# Mutating a minibinder against a DUF4345 domain-containing protein

A phenylalanine stood out from a helix in the middle of the target site, with side chains from two binder helices gathered around its ring. The target was a DUF4345 domain-containing protein from Actinomycetes, and the binder was a three-helix miniprotein of 76 residues. All structures and outcomes described here were computed, and none was tested experimentally.

Target sequence: MAESDSSRRGLQRTLAMLAVIPMASAIGEIVRGPQGVPGGSPDVAPTVDSSLRYANVFKFAVAAAMWPQLGRVEQSPVVTFALSTIFVGGLARLRSWRQRGRPHPITVAAIALETFGVAGLLAWQKSLASSSTPPQT

Starting binder sequence: SSPMERVAAFILSEEFLSPGLDALLDLEKLAKEDARENAGSKKTVDANAAILDEVEDNQIFARGMLVNARIQAAQQ

Structure prediction before any mutation:
Amino acid sequence: MAESDSSRRGLQRTLAMLAVIPMASAIGEIVRGPQGVPGGSPDVAPTVDSSLRYANVFKFAVAAAMWPQLGRVEQSPVVTFALSTIFVGGLARLRSWRQRGRPHPITVAAIALETFGVAGLLAWQKSLASSSTPPQT
Amino acid sequence: SSPMERVAAFILSEEFLSPGLDALLDLEKLAKEDARENAGSKKTVDANAAILDEVEDNQIFARGMLVNARIQAAQQ
């Protein structure tokens, strides 16, 4: 019981801190465009630039949507969907790695976090949900 | 529910995700055409390809969320 409460607060802080990464990345890519992407170049077609900035609105929105739900982190379907979506995004980057070779080192770190890190966070969330015992009366 | 919970629910809803994803896919289609027309050098081709890869990462994110939103709506 007390250990579950401490673990819940640990997950809440971890998710709050980690949500900063995709939000900051999204803002950087929206404001700076292709120059905000690790290893990116401004020498791109105008429509490619616009597509990047618009896509990052979705990245920002998902991360921001998770924050109001952190008070009930193990019970929130919003947190589960956000983490699952980040995991799918990590798999998509692995597909890109297979097709185009090793990406920028910052992107490699992001892939590892988005796959292995997020899988661990999902397991942590489920562990808390499973340990939430129904009232005994 | 709180205003923050309503905003979060809307952002993850089909009402937000469906038109947003449709626009994103249309824009990416145009971006790919524009990249082919802007293929003057290998550097430019590689630059466009790298940014389009990032766009597709974010699109798969949005696609997954739209599918989940539709499944949730159908179950209610």

In the starting model, that phenylalanine, target Phe58, lay beside a hydrophobic surface formed by target Ala61, Val62, Ala65, Val78 and Phe81. Toward the other end of the site were the target's charged Lys59 and Arg93 and a loop carrying Val44 and Ala45. Each round mutated the best design so far.

## Round 1: N48V

N48V was predicted to diminish binding greatly. Binder Asn48, in helix 3, had rested against target Val44 and hydrogen-bonded to the backbone of Ala45. Valine cannot make that bond, which may have unfastened the binder from the loop, although the variant could not be placed reliably. The starting design was kept.

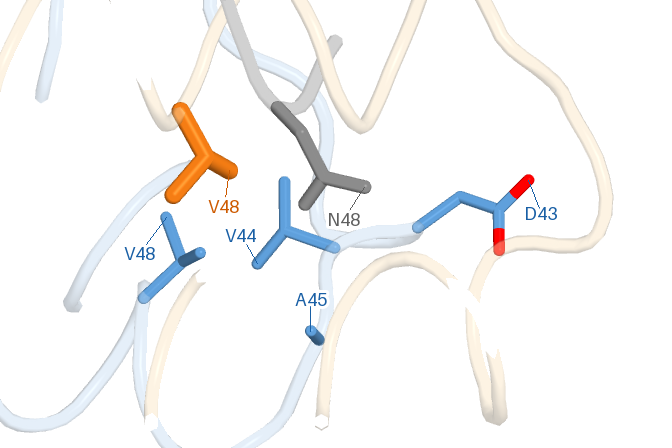
N48V laid onto the earlier pose, with the old side chain in gray, the new one in orange, and target Asp43, Val44, Ala45 and Val48 in blue. Dashes in these pictures mark polar contacts in a single prediction; a bond that most other predictions lack is treated as absent in the text.

## Round 2: L52P/E56Q

Predicted binding fell sharply with L52P/E56Q, and the pair was dropped. In helix 3, binder Leu52 had touched target Val48, while binder Glu56 had no consistent partner. No trustworthy pose emerged. Proline lacks the backbone amide hydrogen that a helix needs, making it the likelier cause, but the mutations were not tested separately.

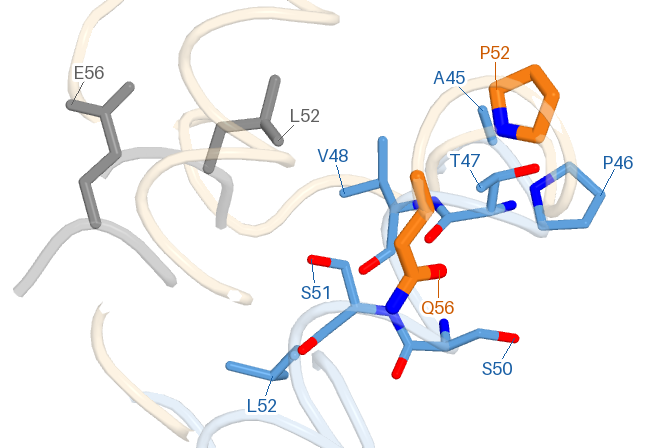
L52P/E56Q laid onto the earlier pose, near target Thr47, Val48, Ser51 and Leu52.

## Round 3: A31Y

A31Y was predicted to boost binding greatly and gave the best design so far. Binder Ala31, in helix 2, had contacted target Thr47 and Val48, whereas tyrosine met Val48 and reached Val44 in the loop. Its ring probably covered these valines better than a methyl group could.

The whole pose also shifted. Binder Ile11, Leu12 and Phe16 gained contacts with target Val62, Gln69 and Ala61, respectively, while binder Leu24 left target Tyr54, Ala55 and Phe58. Some of the benefit may have come from this reseating.

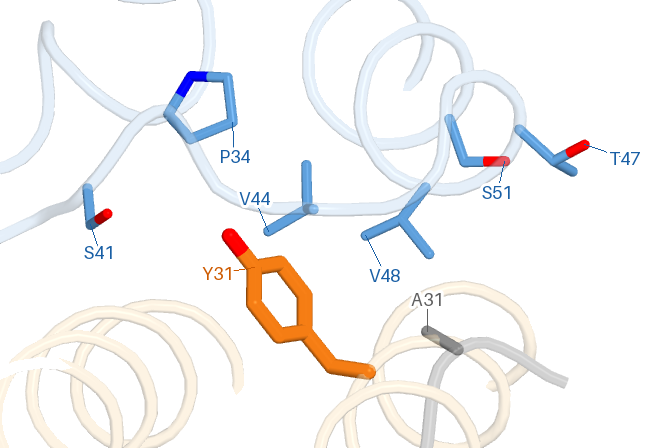
A31Y beside target Val44, Thr47 and Val48.

## Round 4: L12R

L12R diminished predicted binding severely and was discarded. Binder Leu12, in helix 1, had nestled among target Ala65, Met66 and Gln69. With arginine there, the binder's placement became uncertain. A charged group was probably costly to bury in this largely nonpolar spot.

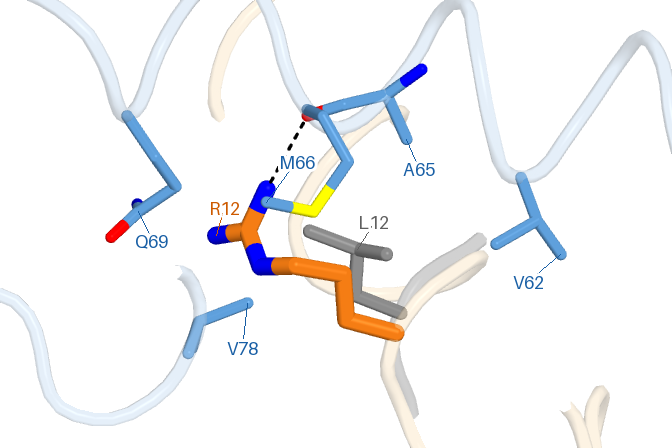
L12R among target Val62, Ala65, Met66, Gln69 and Val78.

## Round 5: Y31M/N68L

Together, Y31M/N68L were predicted to boost binding, and both were carried forward. Binder Met31 held target Val48 but gave up Val44. In helix 3, binder Leu68 kept the asparagine's contacts with target Val78 and Phe81 and added Pro77. Among other changes, binder Met65 reached target Phe81 as binder Val67 and Ile71 left it, and binder Glu56 formed a salt bridge with target Arg100. Leucine plausibly suited its hydrophobic patch better than an amide did, but neither mutation could be credited alone.

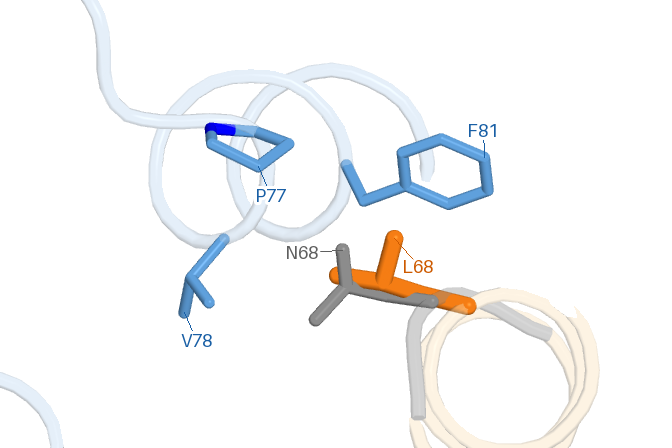
N68L beside target Pro77, Val78 and Phe81.

## Round 6: I60S

I60S was predicted to diminish binding, so isoleucine stayed. Binder Ile60, in helix 3, had lain over target Val88 and Gly89, whereas serine only grazed Thr85. Binder Asp53, Glu56 and Phe61 also lost their links to target Ser96, Arg100 and Val62, respectively. The small polar side chain probably left a nonpolar surface uncovered.

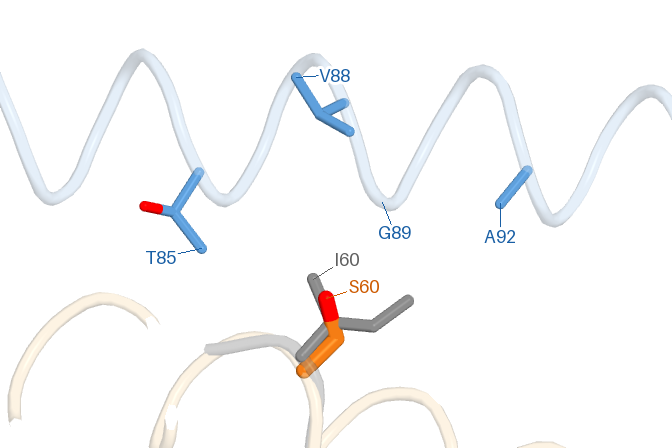
I60S facing target Thr85, Val88, Gly89 and Ala92.

## Round 7: L12Y

L12Y boosted predicted binding and joined the best design so far. Binder Tyr12 retained leucine's contacts with target Ala65, Met66, Gln69 and Val78, added Val62, and hydrogen-bonded to the backbone of Val62 and Met66. Elsewhere, binder Met65 gained target Val78, and binder Glu56 lost its salt bridge. Tyrosine seemed to fit by offering a ring to the nonpolar side chains and an uncharged hydroxyl to the backbone.

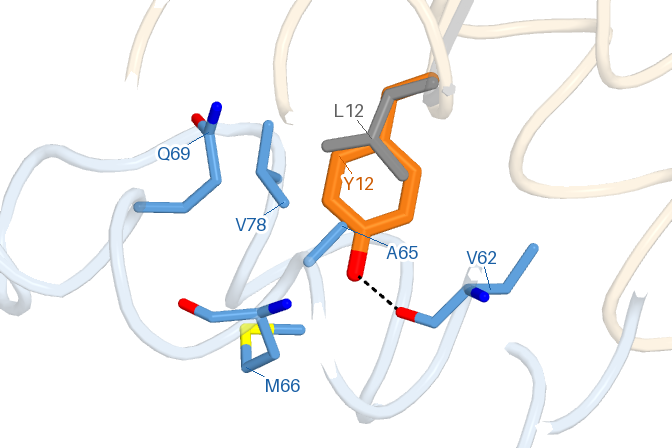
L12Y among target Val62, Ala65, Met66, Gln69 and Val78.

## Round 8: I11D/F16E

A steep loss of binding was predicted for I11D/F16E, which was rejected. Binder Ile11, in helix 1, had covered target Ala61, Val62 and Ala65, and binder Phe16, in helix 2, had met target Phe58 and Ala61. The variant had no dependable pose. Two carboxylates were probably ill suited to this hydrophobic face, though their separate effects remained unknown.

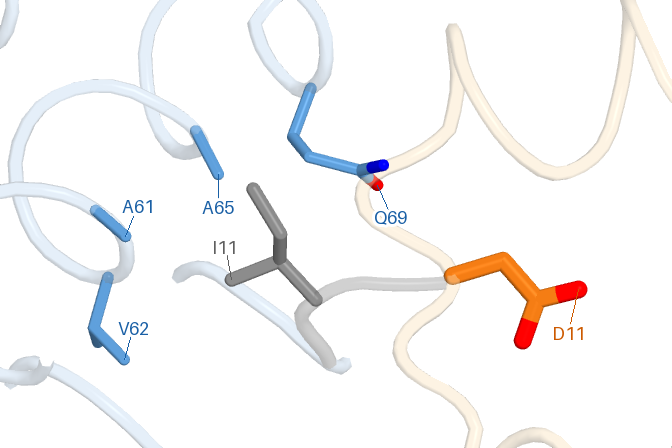
I11D laid onto the earlier pose, near target Ala61, Val62, Ala65 and Gln69.

## Round 9: G64F

G64F was predicted to diminish binding greatly and was not kept. Binder Gly64, in helix 3, had only brushed target Phe81 and Thr85. Phenylalanine pressed against both and against Val88, but binder Met65 lost target Ala82 and binder Asp34 lost target Val44. The ring may have wedged apart helices that glycine had allowed to sit close together.

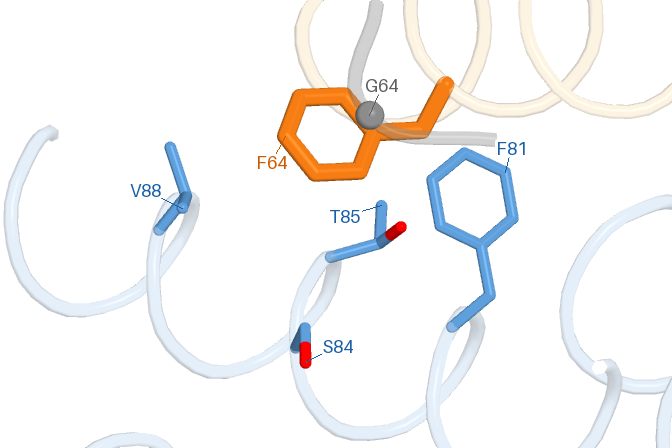
G64F against target Phe81, Ser84, Thr85 and Val88.

## Round 10: Y12W/A50H

Y12W/A50H strongly diminished predicted binding, and neither mutation was retained. Binder Tyr12 had bonded to the backbone of target Val62 and Met66, while binder Ala50, in helix 3, had sat against target Gly39. The new complex could not be modelled with confidence. Tryptophan is larger than tyrosine and lacks its hydroxyl, and histidine may have crowded the loop, so either could have been responsible.

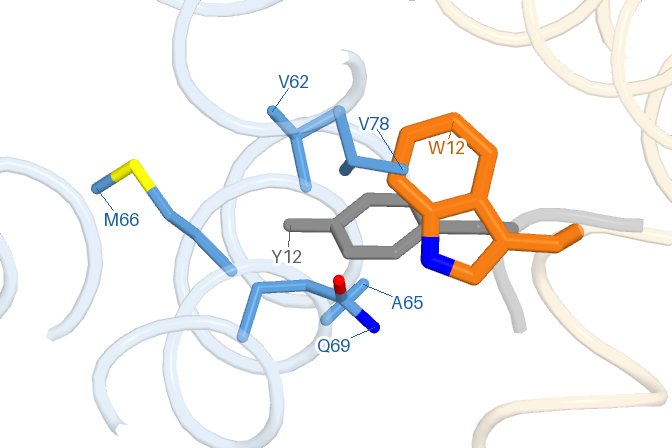
Y12W among target Val62, Ala65, Met66, Gln69 and Val78.

## Round 11: F61V

F61V left predicted binding essentially unchanged, and phenylalanine stayed. Binder Phe61, in helix 3, had spanned target Val62, Ala82 and Ile86, while valine touched Thr85 and Ile86. A smaller hydrophobic group that still reached target Ile86 was apparently enough.

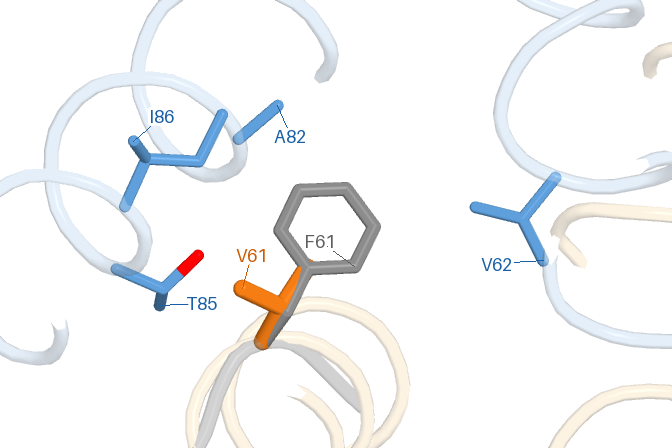
F61V near target Val62, Ala82, Thr85 and Ile86.

## Round 12: I60W

I60W was predicted to diminish binding sharply and was set aside. Binder Trp60 kept isoleucine's contacts with target Val88 and Gly89 and added Ala92, while binder Leu17, Leu24 and Ala62 gained target Phe58. These added contacts did not explain the loss. Taken with I60S, the result suggested a preference for a medium-sized hydrophobic side chain.

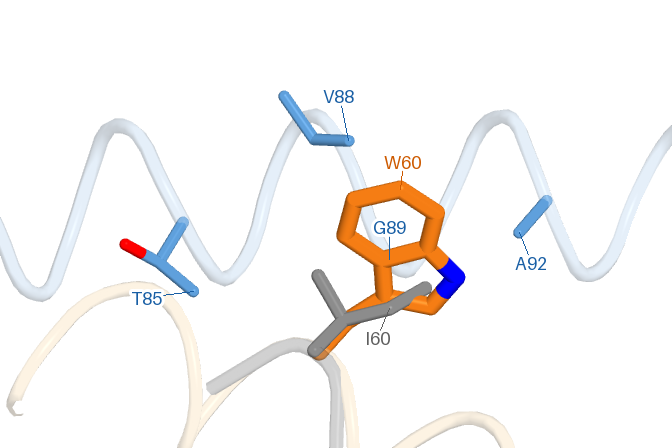
I60W facing target Thr85, Val88, Gly89 and Ala92.

## Round 13: D34E

D34E made little difference to predicted binding and was not adopted. Like aspartate, binder Glu34 in helix 2 touched target Val44 and Ala45 and hydrogen-bonded to the Ala45 backbone. It lost target Val48, while binder Leu30 gained target Thr47. Keeping the hydrogen bond probably made the extra length tolerable.

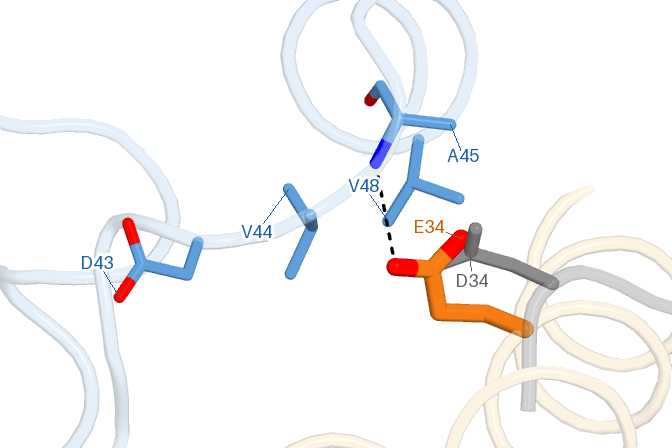
D34E beside target Asp43, Val44, Ala45 and Val48.

## Round 14: I11F

With I11F, binding was predicted to diminish greatly, so isoleucine remained. Binder Phe11 still met target Ala61 and Ala65 but no longer Val62. New contacts from binder Leu30 to target Thr47 and from binder Phe61 to target Thr85 did not compensate. The flat ring may have fitted worse than a branched chain, though the contacts hardly explained so large a loss.

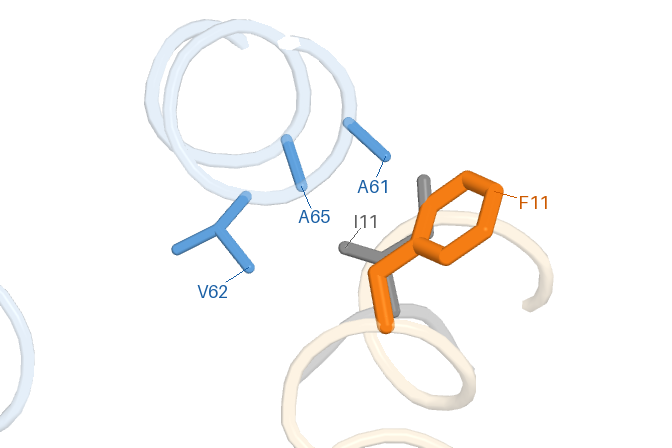
I11F over target Ala61, Val62 and Ala65.

## Round 15: A47S/A50K

A47S/A50K was predicted to diminish binding and was dropped. In helix 3, binder Ser47 stayed against target Gly40 and Ser41 and added a hydrogen bond to the Ser41 backbone, while binder Lys50 stayed against target Gly39. Binder Glu56 regained its bridge to target Arg100, but binder Ile51 and Glu54 lost target Gly40 and Val37, respectively. One or both larger side chains may have disturbed the close fit along the loop.

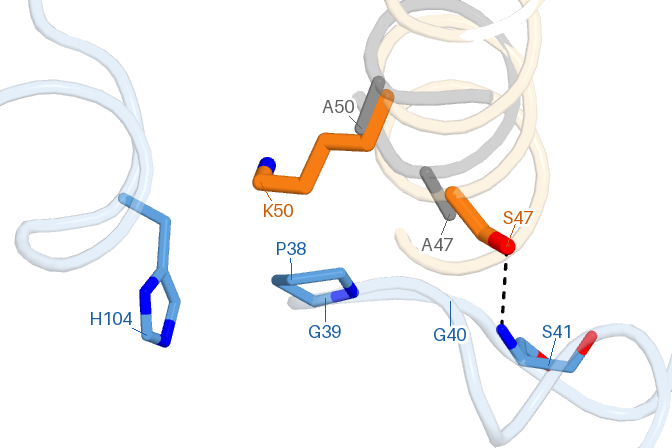
A47S/A50K along target Pro38, Gly39, Gly40 and Ser41.

## Round 16: L24T/D57Y

L24T/D57Y greatly diminished predicted binding and was discarded. Binder Leu24, in helix 2, had made only a glancing contact with target Ala55. Binder Asp57, in helix 3, had touched target Gly89 and formed a salt bridge with Arg93, despite the nearby negative charge of target Glu114. No reliable pose was found. Trading that bridge for a bulky ring seemed the likelier cause, but threonine could also have weakened helix 2.

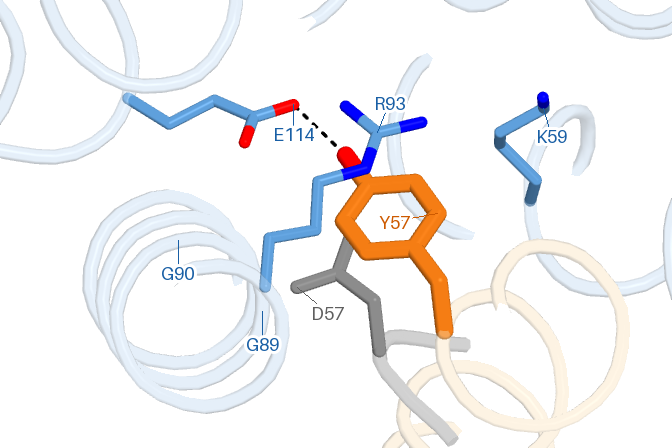
D57Y near target Lys59, Gly89, Arg93 and Glu114.

## Round 17: D34L

D34L was predicted to diminish binding severely, and aspartate was kept. Binder Asp34 had contacted target Val44, Ala45 and Val48, but the leucine variant had no well-defined placement. Glutamate had preserved the hydrogen bond to the target Ala45 backbone and leucine could not, which pointed to that bond as the important feature.

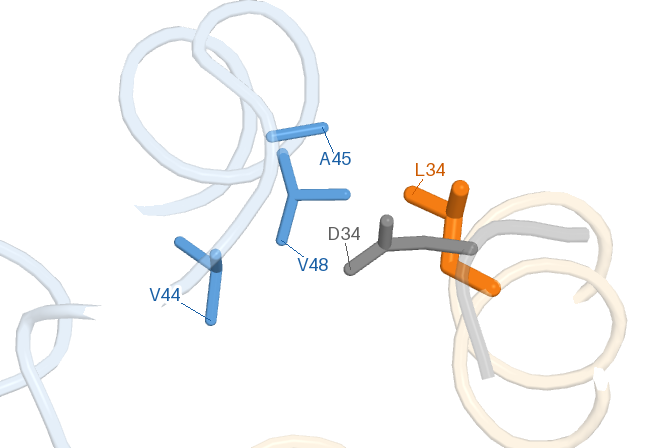
D34L beside target Val44, Ala45 and Val48.

## Round 18: F16L

Predicted binding dropped steeply with F16L, which was rejected. Binder Phe16 had leaned on target Phe58 and Ala61, whereas leucine scarcely reached Phe58. Hydrophobicity alone appeared insufficient here, and the reach and broad face of the aromatic ring probably mattered.

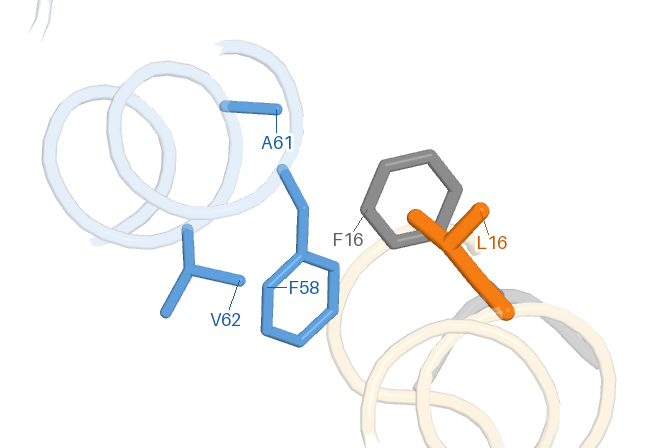
F16L near target Phe58, Ala61 and Val62.

## Round 19: G20L

G20L was predicted to leave binding about level, so glycine stayed. Binder Gly20, in helix 2, had skimmed target Phe58, and leucine made fuller contact with it. Binder Phe16, Leu27 and Leu30 also gained target Val62, Val48 and Thr47, respectively. There seemed to be room for a side chain, but filling it brought no clear benefit.

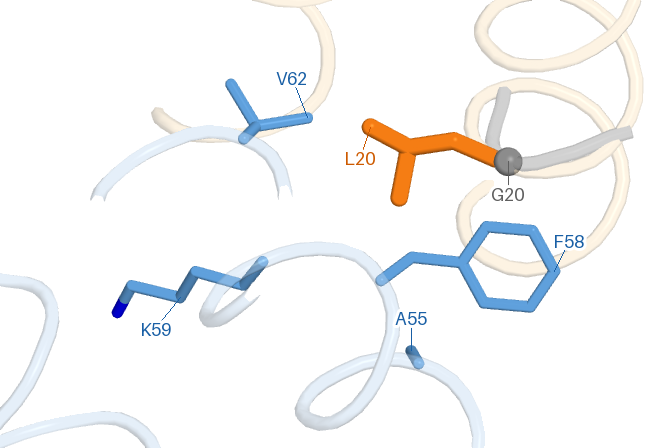
G20L beside target Ala55, Phe58, Lys59 and Val62.

## The resulting design

The best design overall came from round 7 and differed from the start by L12Y/A31M/N68L. It was predicted to bind far better than the starting design, and its interface was modelled with confidence.

Final binder sequence: SSPMERVAAFIYSEEFLSPGLDALLDLEKLMKEDARENAGSKKTVDANAAILDEVEDNQIFARGMLVLARIQAAQQ

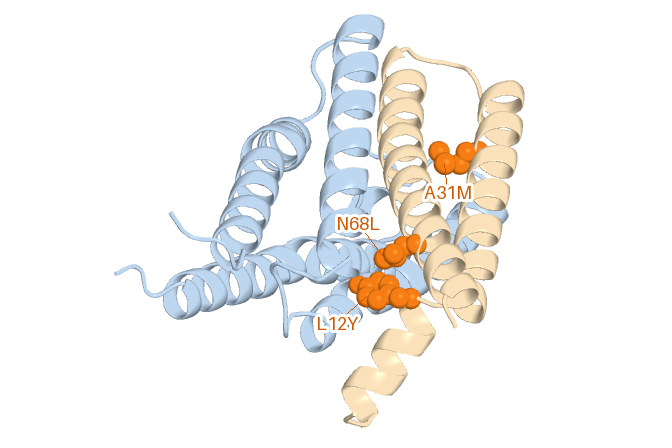
The whole final complex, with the target in pale blue, the binder in pale orange and the side chains of L12Y/A31M/N68L as orange spheres.

## What this target wants from a binder

Along the target helix running from Phe58 to Gln69, the predictions favored closely fitted, mostly hydrophobic binder side chains: isoleucine at 11, phenylalanine at 16, and at 12 a tyrosine that also bonded to the target backbone.

Across target Pro77 to Gly89, they favored a medium-sized hydrophobic residue at binder position 60, glycine over phenylalanine at 64, and either phenylalanine or valine at 61. Binder Met65 and Leu68 covered target Val78 and Phe81, although Met65 was never varied and Leu68 arrived together with Met31.

Near the target loop, the predictions favored a large side chain such as tyrosine or methionine at binder position 31 and a carboxylate at 34 to hold the backbone of target Ala45. Asparagine was preferred to valine at binder position 48 in the starting pose. Less certainly, since the evidence came from paired mutations, they favored alanines at binder positions 47 and 50 and an aspartate at 57 facing target Arg93.

The predictions argued against charges on the hydrophobic face, proline within helix 3, nonpolar replacements for groups bonded to the loop, and bulky rings at binder positions 11, 60 and 64. Extra contacts alone were a poor guide to predicted binding, which appeared to depend more on matching each side chain's size and polarity to its own patch of the target.